# Recognition of an AbiEii/AbiGii Family Protein by a Nanobody

The target is an actinomycete nucleotidyl transferase of the AbiEii/AbiGii toxin family, or possibly one domain of it: MARTRTPRQALGEHFAEKLHALTRDYGDWPNTRVKDLVDLVLLIENGLAPDGELVDVCRHVFTVRATHALPEEIPDLPPRWDIDYPTQAQGLTNVPADLSSALGFVRDFWQRTIACDHGGRERH

The starting binder is a nanobody of 123 residues: QVQLVESGGGLVQAGGSLRLSCAASGFTSDDALAGWYRQAPGKEREFVAAIAFSNGITYYADSVKGRFTISRDNAKNTVYLQMNSLKPEDTAVYYCAVLIDDYSSPSGYSEYWGQGTQVTVSS

Here is the predicted structure of the unmutated complex.
Amino acid sequence: MARTRTPRQALGEHFAEKLHALTRDYGDWPNTRVKDLVDLVLLIENGLAPDGELVDVCRHVFTVRATHALPEEIPDLPPRWDIDYPTQAQGLTNVPADLSSALGFVRDFWQRTIACDHGGRERH
Amino acid sequence: QVQLVESGGGLVQAGGSLRLSCAASGFTSDDALAGWYRQAPGKEREFVAAIAFSNGITYYADSVKGRFTISRDNAKNTVYLQMNSLKPEDTAVYYCAVLIDDYSSPSGYSEYWGQGTQVTVSS
């Protein structure tokens, strides 16, 4: 029988994978993961908590994927997304219509989340 | 095995049009990102256009925006580049490329490249 996971654990893993894809360096390819920003907003709206468990899940995903470090701050996104993001957000009533609002929303959530990863939990 | 076969290159006068095709085989990922790159003699390869299979979002280099259109046919696993209002500076070998998520790879994806097709725009 396959291992079961809780709905909250599944949300956290989904968030971590979207955050990883959003922040990855694609080399000579453009970053086209604008839908992942919409998905991150929706995951937060669907009840994901900014807590230490989420940090642990994100750290695990980034360690397994091994392409780049878990960001302390979500970087600026391609300026072209000012046009692409509204198209992907169209018709979604609880998602910000513009890029800077959506990015600010996710950045605020992430700052609150990583604040839960303080030095008292680190191993020496 | 992933294979990419480009077609549609050739010689055309400035102001003319060409349509490039890239038939892909050996993968079925909905998360694939397909695109076109080009390389003129003595220059580095540069991005031209890309399309995401999952949602159809397109990206274009500034030098081709408004003149080139990338599109896809998911049923045929084929990507097209419609090139209009061609200029001599569009002369290059055009490469089809596909980026596929591959979490067994250190980078998290695999890149596949076609052999290229020559486009020559005479003035």
């Amino acid at each position: 029988m396959a291992r079961t996971r809780t709905p909250r654990q599944a949300l956290g893993e989904h968030f971590a994978e979207k955050l990883h894809a959003l922040t990855r360096d694609y080399g000579d390819w453009p970053n086209t993961r604008v839908k992942d920003l919409v998905d991150l907003v929706l995951l937060i709206e669907n009840g994901l908590a900014p807590d230490g468990e989420l940090v642990d899940v994100c750290r695990h995903v980034f360690t397994v994927r091994a392409t780049h470090a878990l960001p302390e701050e979500i970087p600026d996104l391609p300026p072209r997304w000012d046009i692409d993001y509204p198209t992907q957000a169209q018709g979604l009533t609880n998602v910000p219509a513009d890029l800077s609002s959506a990015l600010g929303f996710v950045r605020d959530f992430w700052q609150r989340t990583i604040a839960c990863d303080h030095g008292g939990r680190e191993r020496h | 095995q992933v294979q990419l076969v480009e077609s549609g290159g050739g010689l055309v006068q400035a102001g003319g049009s060409l349509r490039l095709s890239c038939a892909a085989s050996g993968f079925t990922s909905d998360d694939a990102l397909a695109g076109w790159y080009r390389q003129a003699p003595g220059k580095e390869r540069e991005f031209v256009a890309a399309i995401a299979f999952s949602n159809g979002i397109t990206y274009y280099a500034d030098s081709v925006k408004g003149r080139f259109t990338i599109s896809r046919d998911n049923a045929k696993n084929t990507v097209y580049l419609q090139m209009n209002s061609l200029k001599p500076e569009d002369t290059a070998v055009y490469y089809c490329a596909v980026l596929i998520d591959d979490y067994s790879s250190p980078s998290g994806y695999s890149e596949y490249w076609g052999q290229g097709t020559q486009v020559t725009v005479s003035s």

The site centres on a target loop containing Asp28, Trp29, Pro30 and Thr32. Arg24 lies nearby, and helices contribute Arg65, Arg80, Asp84 and Gln88. The nanobody engages this surface with its framework and all its binding loops, CDR1 to CDR3. Numbering runs sequentially along each chain and follows no antibody scheme.

Every structure here, and every gain, loss or unchanged result, is a computational estimate rather than a measurement. Each variant makes one replacement in the parent, meaning the best design so far.

## 1. Ile57→Glu

Should Ile57→Glu be made in CDR2, recognition of the target is predicted to deteriorate. The isoleucine packs against the target's Gln88, whereas the variant yields no reliable pose. A carboxylate may be unwelcome so near the target's Asp84. The parent stays.

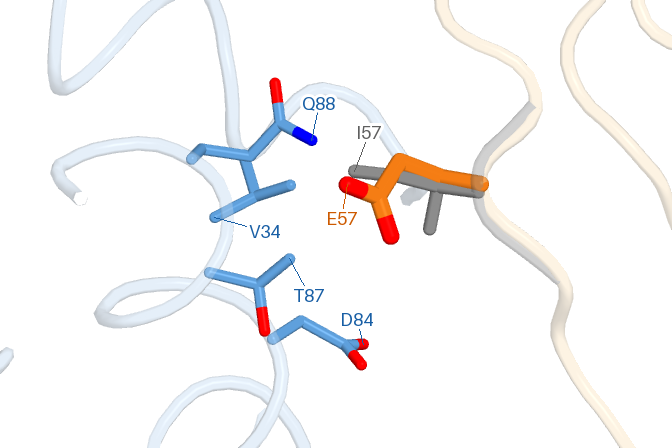
Ile57→Glu, overlaid on the parent's pose near target Val34, Asp84, Thr87 and Gln88, with the old side chain gray, the new one orange and target residues blue. Here and below, any dashes link polar atoms that lie close in one sampled model; a bond that most other predictions lack is treated as absent in the text.

## 2. Ala50→Trp

For Ala50→Trp, also in CDR2, the computed change in binding is a decrease. The alanine only grazes the target's Pro30, and with tryptophan the complex cannot be modelled with confidence. The space beside the proline is probably too small for an indole, so alanine remains.

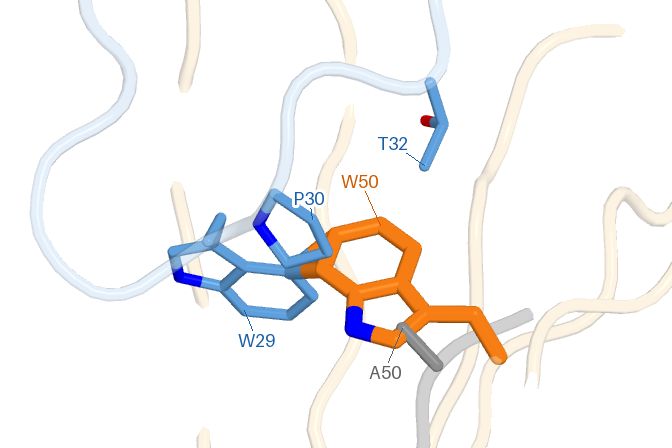
Ala50→Trp with target Trp29, Pro30 and Thr32.

## 3. Ala97→Trp

Carrying Ala97→Trp in CDR3, the binder is expected to bind worse than the parent. The alanine's methyl group already rests against the target's Trp29, and a second indole may compete for the same space. No dependable pose emerges, and the replacement is dropped.

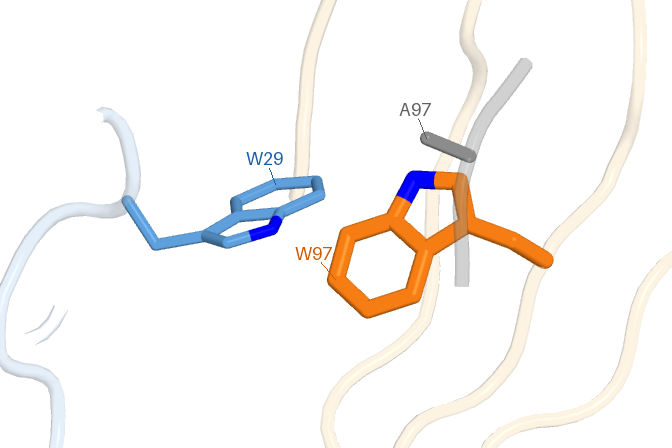
Ala97→Trp with target Trp29.

## 4. Gly35→Tyr

If Gly35→Tyr is introduced in CDR1, predicted recognition weakens. The binder's glycine lies at the edge of contact with the target's Trp29, while the tyrosine variant has no well-defined placement. Like the alanines, this glycine may serve by leaving room for the target loop. It stays.

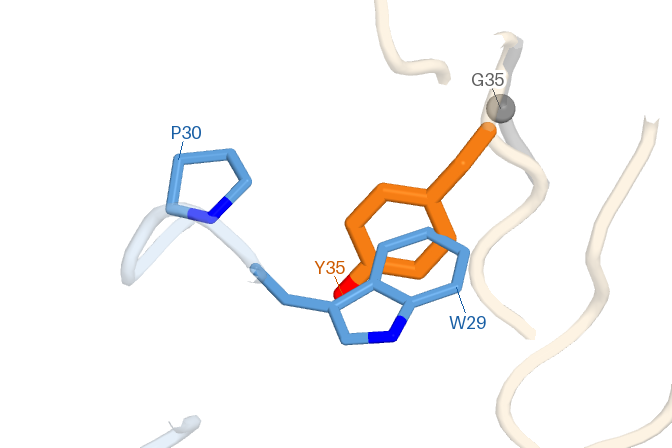
Gly35→Tyr, overlaid on the parent's pose, with target Trp29 and Pro30.

## 5. Leu33→Thr

The replacement Leu33→Thr in CDR1 brings a large increase in predicted binding. Leucine packs against the target's Trp29 and Thr32. Threonine keeps the Trp29 contact and hydrogen-bonds to Thr32, which suggests that a short polar group suits this spot.

The binder's Ala50, Asn55 and Ile57 also gain packing against the target's Pro30, Gln88 and Asp84, respectively, although its Ser107 and Gly108 lose backbone hydrogen bonds to the target's Arg24. This variant becomes the parent.

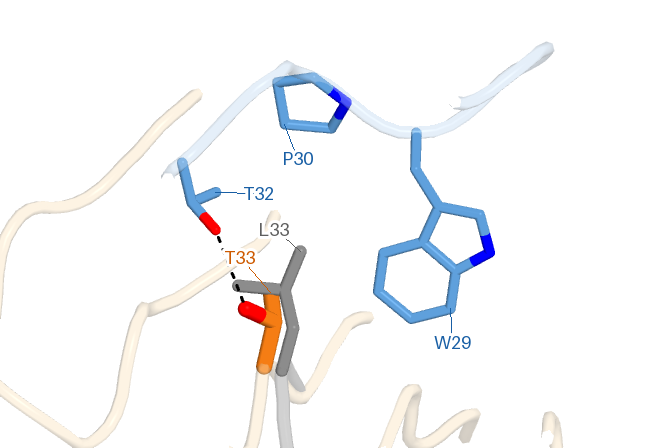
Leu33→Thr with target Trp29, Pro30 and Thr32.

## 6. Leu99→Arg

With Leu99→Arg in CDR3, the binder is modelled as binding less well than the parent. Leucine lies against the target's Tyr26 and Trp29, but arginine keeps only Trp29. The binder's Ser107 regains its bond to Arg24, while its Tyr37, Ala50 and Ser105 lose interactions with Asp28, Pro30 and Arg65, respectively. A flexible, charged side chain seems a poor match for this aromatic patch, and it is not kept.

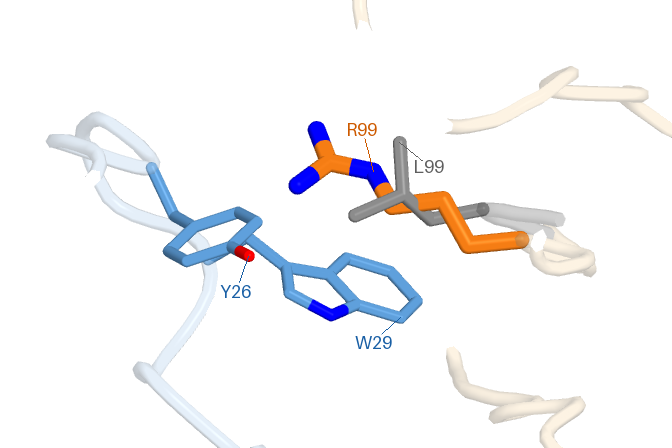
Leu99→Arg with target Tyr26 and Trp29.

## 7. Ser54→Glu

Should Ser54→Glu be made in CDR2, recognition is expected to decline. The serine has no persistent target contact, whereas glutamate packs against the target's Lys35 and forms a salt bridge with it. These added contacts do not explain the decline, and the parent stands.

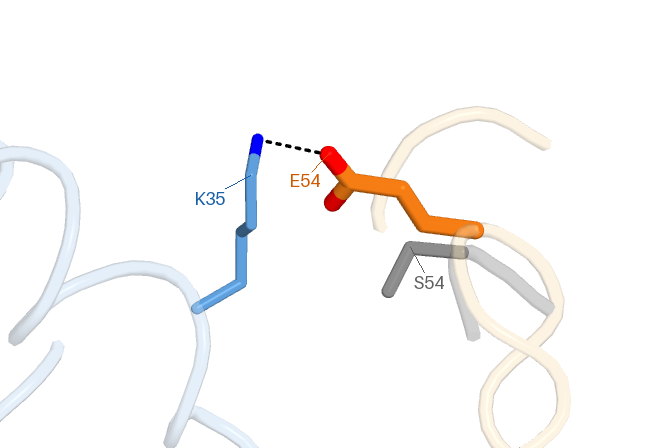
Ser54→Glu with target Lys35.

## 8. Pro106→Thr

For Pro106→Thr in CDR3, computed binding is essentially unchanged. Both residues merely brush the target's Val64 and Arg65, so this side chain appears to matter little. Proline is retained.

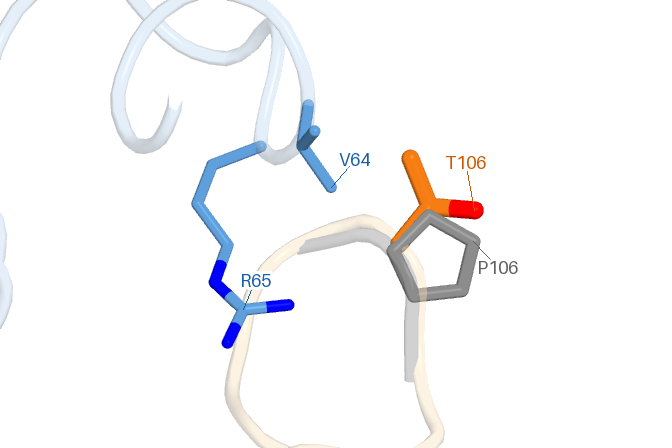
Pro106→Thr with target Val64 and Arg65.

## 9. Leu99→Phe

Carrying Leu99→Phe, the binder is predicted to bind better than the parent. Phenylalanine gives up leucine's contact with the target's Tyr26 but still packs against Trp29, where a flat, rigid ring may fit more closely.

The framework contacts shift too. The binder's Tyr37 now hydrogen-bonds to the target's Asp28 itself instead of to its backbone, and Phe47 adds packing and a backbone hydrogen bond to the same aspartate. The binder's Ala97 and Glu111 lose their interactions with Trp29. Phe99 is carried forward alongside Thr33.

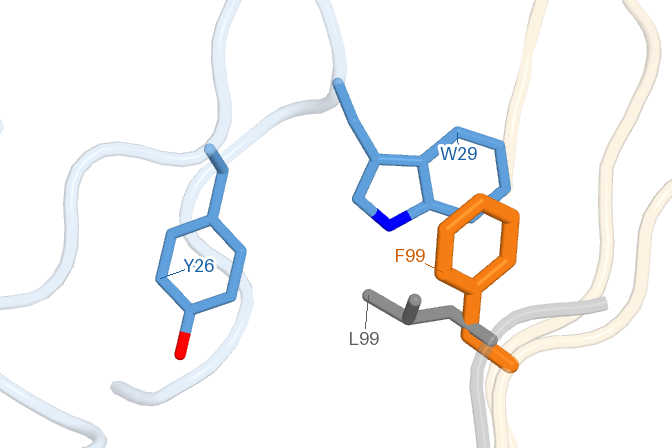
Leu99→Phe with target Tyr26 and Trp29.

## 10. Phe99→Met

If Phe99→Met is made, modelled recognition deteriorates. Methionine reaches the target's Tyr26 as well as Trp29, and the binder's Ala97 returns to Trp29, but the newly gained interactions of Tyr37 and Phe47 with the target's Asp28 disappear. The advantage of phenylalanine may therefore lie partly in how it seats the framework against the loop. Phe99 stays.

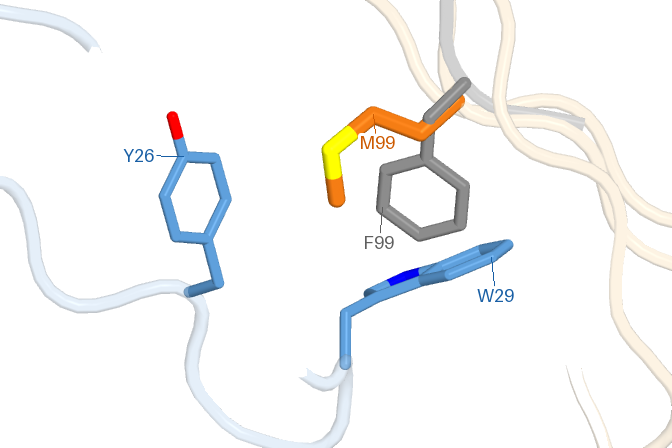
Phe99→Met with target Tyr26 and Trp29.

## 11. Ser54→Glu with Phe99

For Ser54→Glu in the present parent, the predicted change in binding is negligible. Glutamate again replaces an unengaged serine with a salt bridge to the target's Lys35, and the binder's Thr33 gains packing against Thr32. The bridge helps in neither background, perhaps because an exposed ion pair barely repays the cost of shedding water. Serine remains.

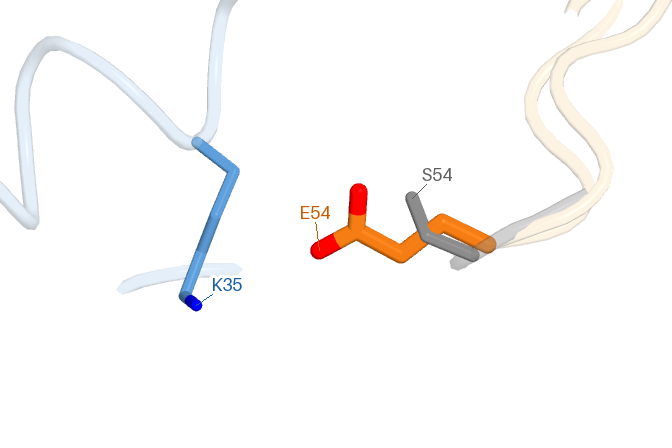
Ser54→Glu in the Phe99 background, with target Lys35.

## 12. Gly108→Glu

With Gly108→Glu in CDR3, the binder is expected to bind far worse than the parent. Glycine scarcely meets the target's Arg65, and glutamate bonds to it through the backbone, forming no salt bridge.

The binder's Tyr103 and Ser105 lose backbone hydrogen bonds to Arg65, and Ser107 loses its bond to Arg24. New contacts from the binder's Asp31, Ala97 and Phe99 to the target's Arg33, Trp29 and Tyr26 do not compensate. Glycine probably permits a loop shape that glutamate disturbs, and it is kept.

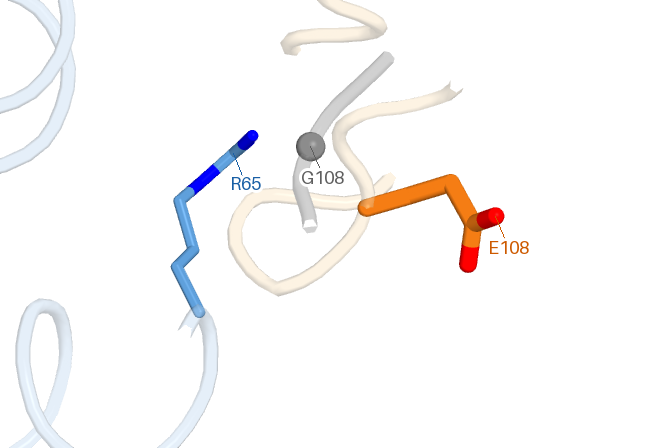
Gly108→Glu with target Arg65.

## 13. Thr33→Asp

Should Thr33→Asp be made, recognition is predicted to improve. In the current parent, threonine packs against the target's Trp29 but no longer holds a steady bond to Thr32. Aspartate packs against both and hydrogen-bonds to Thr32, plausibly because its carboxylate is a good acceptor on a short side chain. The variant, with Asp33 and Phe99, becomes the parent.

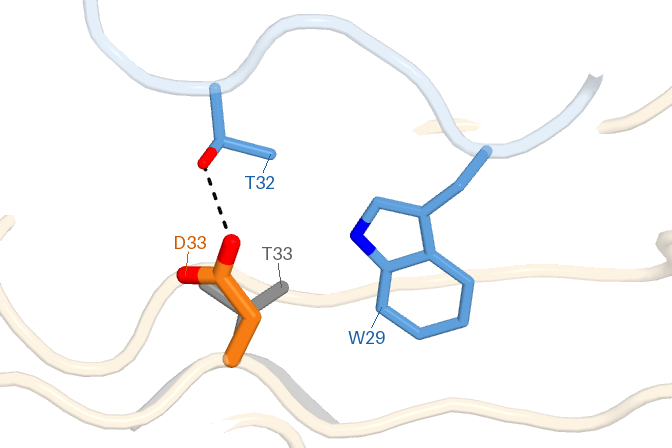
Thr33→Asp with target Trp29 and Thr32.

## 14. Tyr59→Met

The replacement Tyr59→Met in CDR2 produces a large decrease in computed binding. Both residues pack against the target's Pro30, Thr32 and Arg80. Elsewhere, the binder's Tyr37 gains a bond to the Trp29 backbone and its Phe47 stops packing against Asp28. These shifts hardly explain so large a loss, though a broad ring may cover proline and arginine better than a flexible chain does. Tyrosine stays.

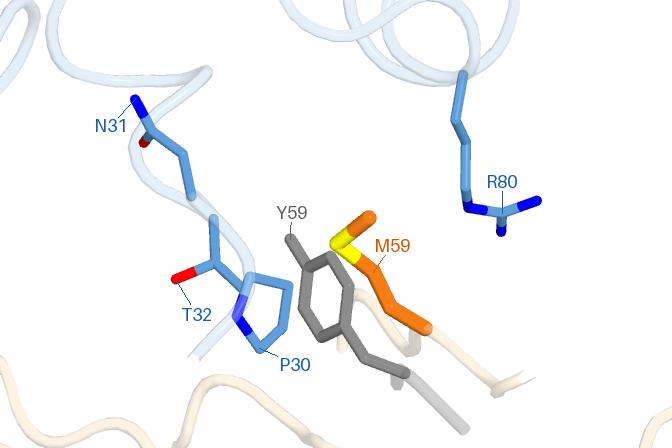
Tyr59→Met with target Pro30, Asn31, Thr32 and Arg80.

## 15. Asp33→Leu

Carrying Asp33→Leu, which restores the starting residue, the binder is predicted to bind much worse than the parent. Aspartate packs against the target's Trp29 and Thr32 and bonds to the latter, whereas the leucine variant gives no trustworthy pose. This supports a preference for a short polar residue here, even with Phe99 present. Aspartate is retained.

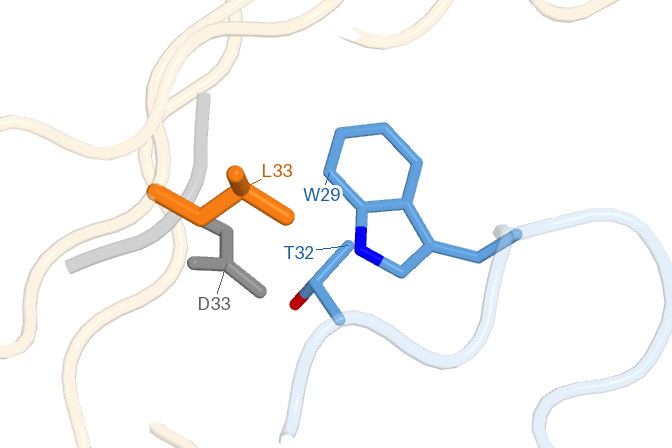
Asp33→Leu with target Trp29 and Thr32.

## 16. Ala52→Tyr

If Ala52→Tyr is made in CDR2, recognition is expected to weaken. Alanine is only marginally in contact with the target's Thr32. Tyrosine packs against it, and the binder's Asp33 gains a hydrogen bond to Trp29. Crowding is possible, but the contacts do not account for the decline. Alanine remains.

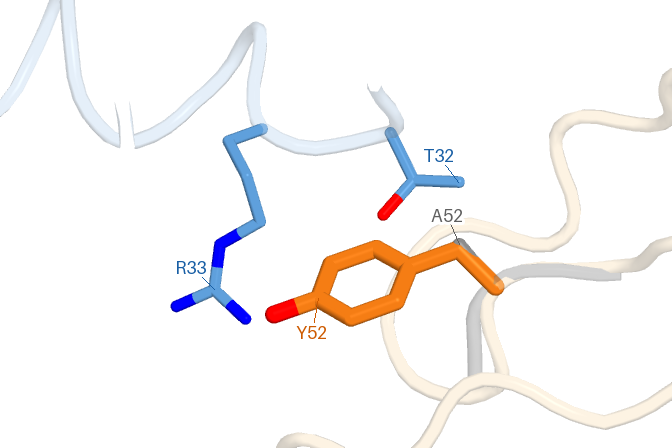
Ala52→Tyr with target Thr32 and Arg33.

## The resulting design

The best design is variant 13, which differs from the start by Leu33→Asp and Leu99→Phe. Its interface is modelled with confidence, and its predicted binding is far better than that of the starting nanobody.

Its sequence is: QVQLVESGGGLVQAGGSLRLSCAASGFTSDDADAGWYRQAPGKEREFVAAIAFSNGITYYADSVKGRFTISRDNAKNTVYLQMNSLKPEDTAVYYCAVFIDDYSSPSGYSEYWGQGTQVTVSS

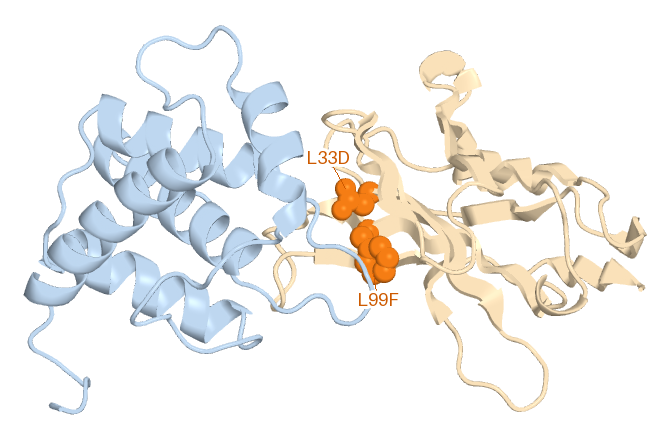
The final complex, with the target pale blue, the binder pale orange and the side chains that differ from the start shown as orange spheres.

## What the target asks of a binder

The predictions favor a binder that cradles the target loop from Asp28 to Thr32. Binder position 33 does best with a short polar side chain that bonds to Thr32, aspartate ahead of threonine. Position 99 favors phenylalanine against Trp29, and position 59 favors tyrosine over methionine against Pro30, Thr32 and Arg80. The framework's Tyr37 and Phe47, never replaced here, hold Asp28 and Trp29.

Beyond this core, the CDR3 backbone bonds to the target's Arg24 and Arg65, an arrangement that appears to depend on Gly108, and the binder's Asp101 pairs with the target's Arg33.

The predictions disfavor large aromatics at the small binder positions 35, 50, 52 and 97, leucine at 33, arginine or methionine at 99, and glutamate at 57 or 108. A salt bridge from position 54 to the target's Lys35 brings no computed benefit. At this site, an added contact is no guarantee of better predicted binding.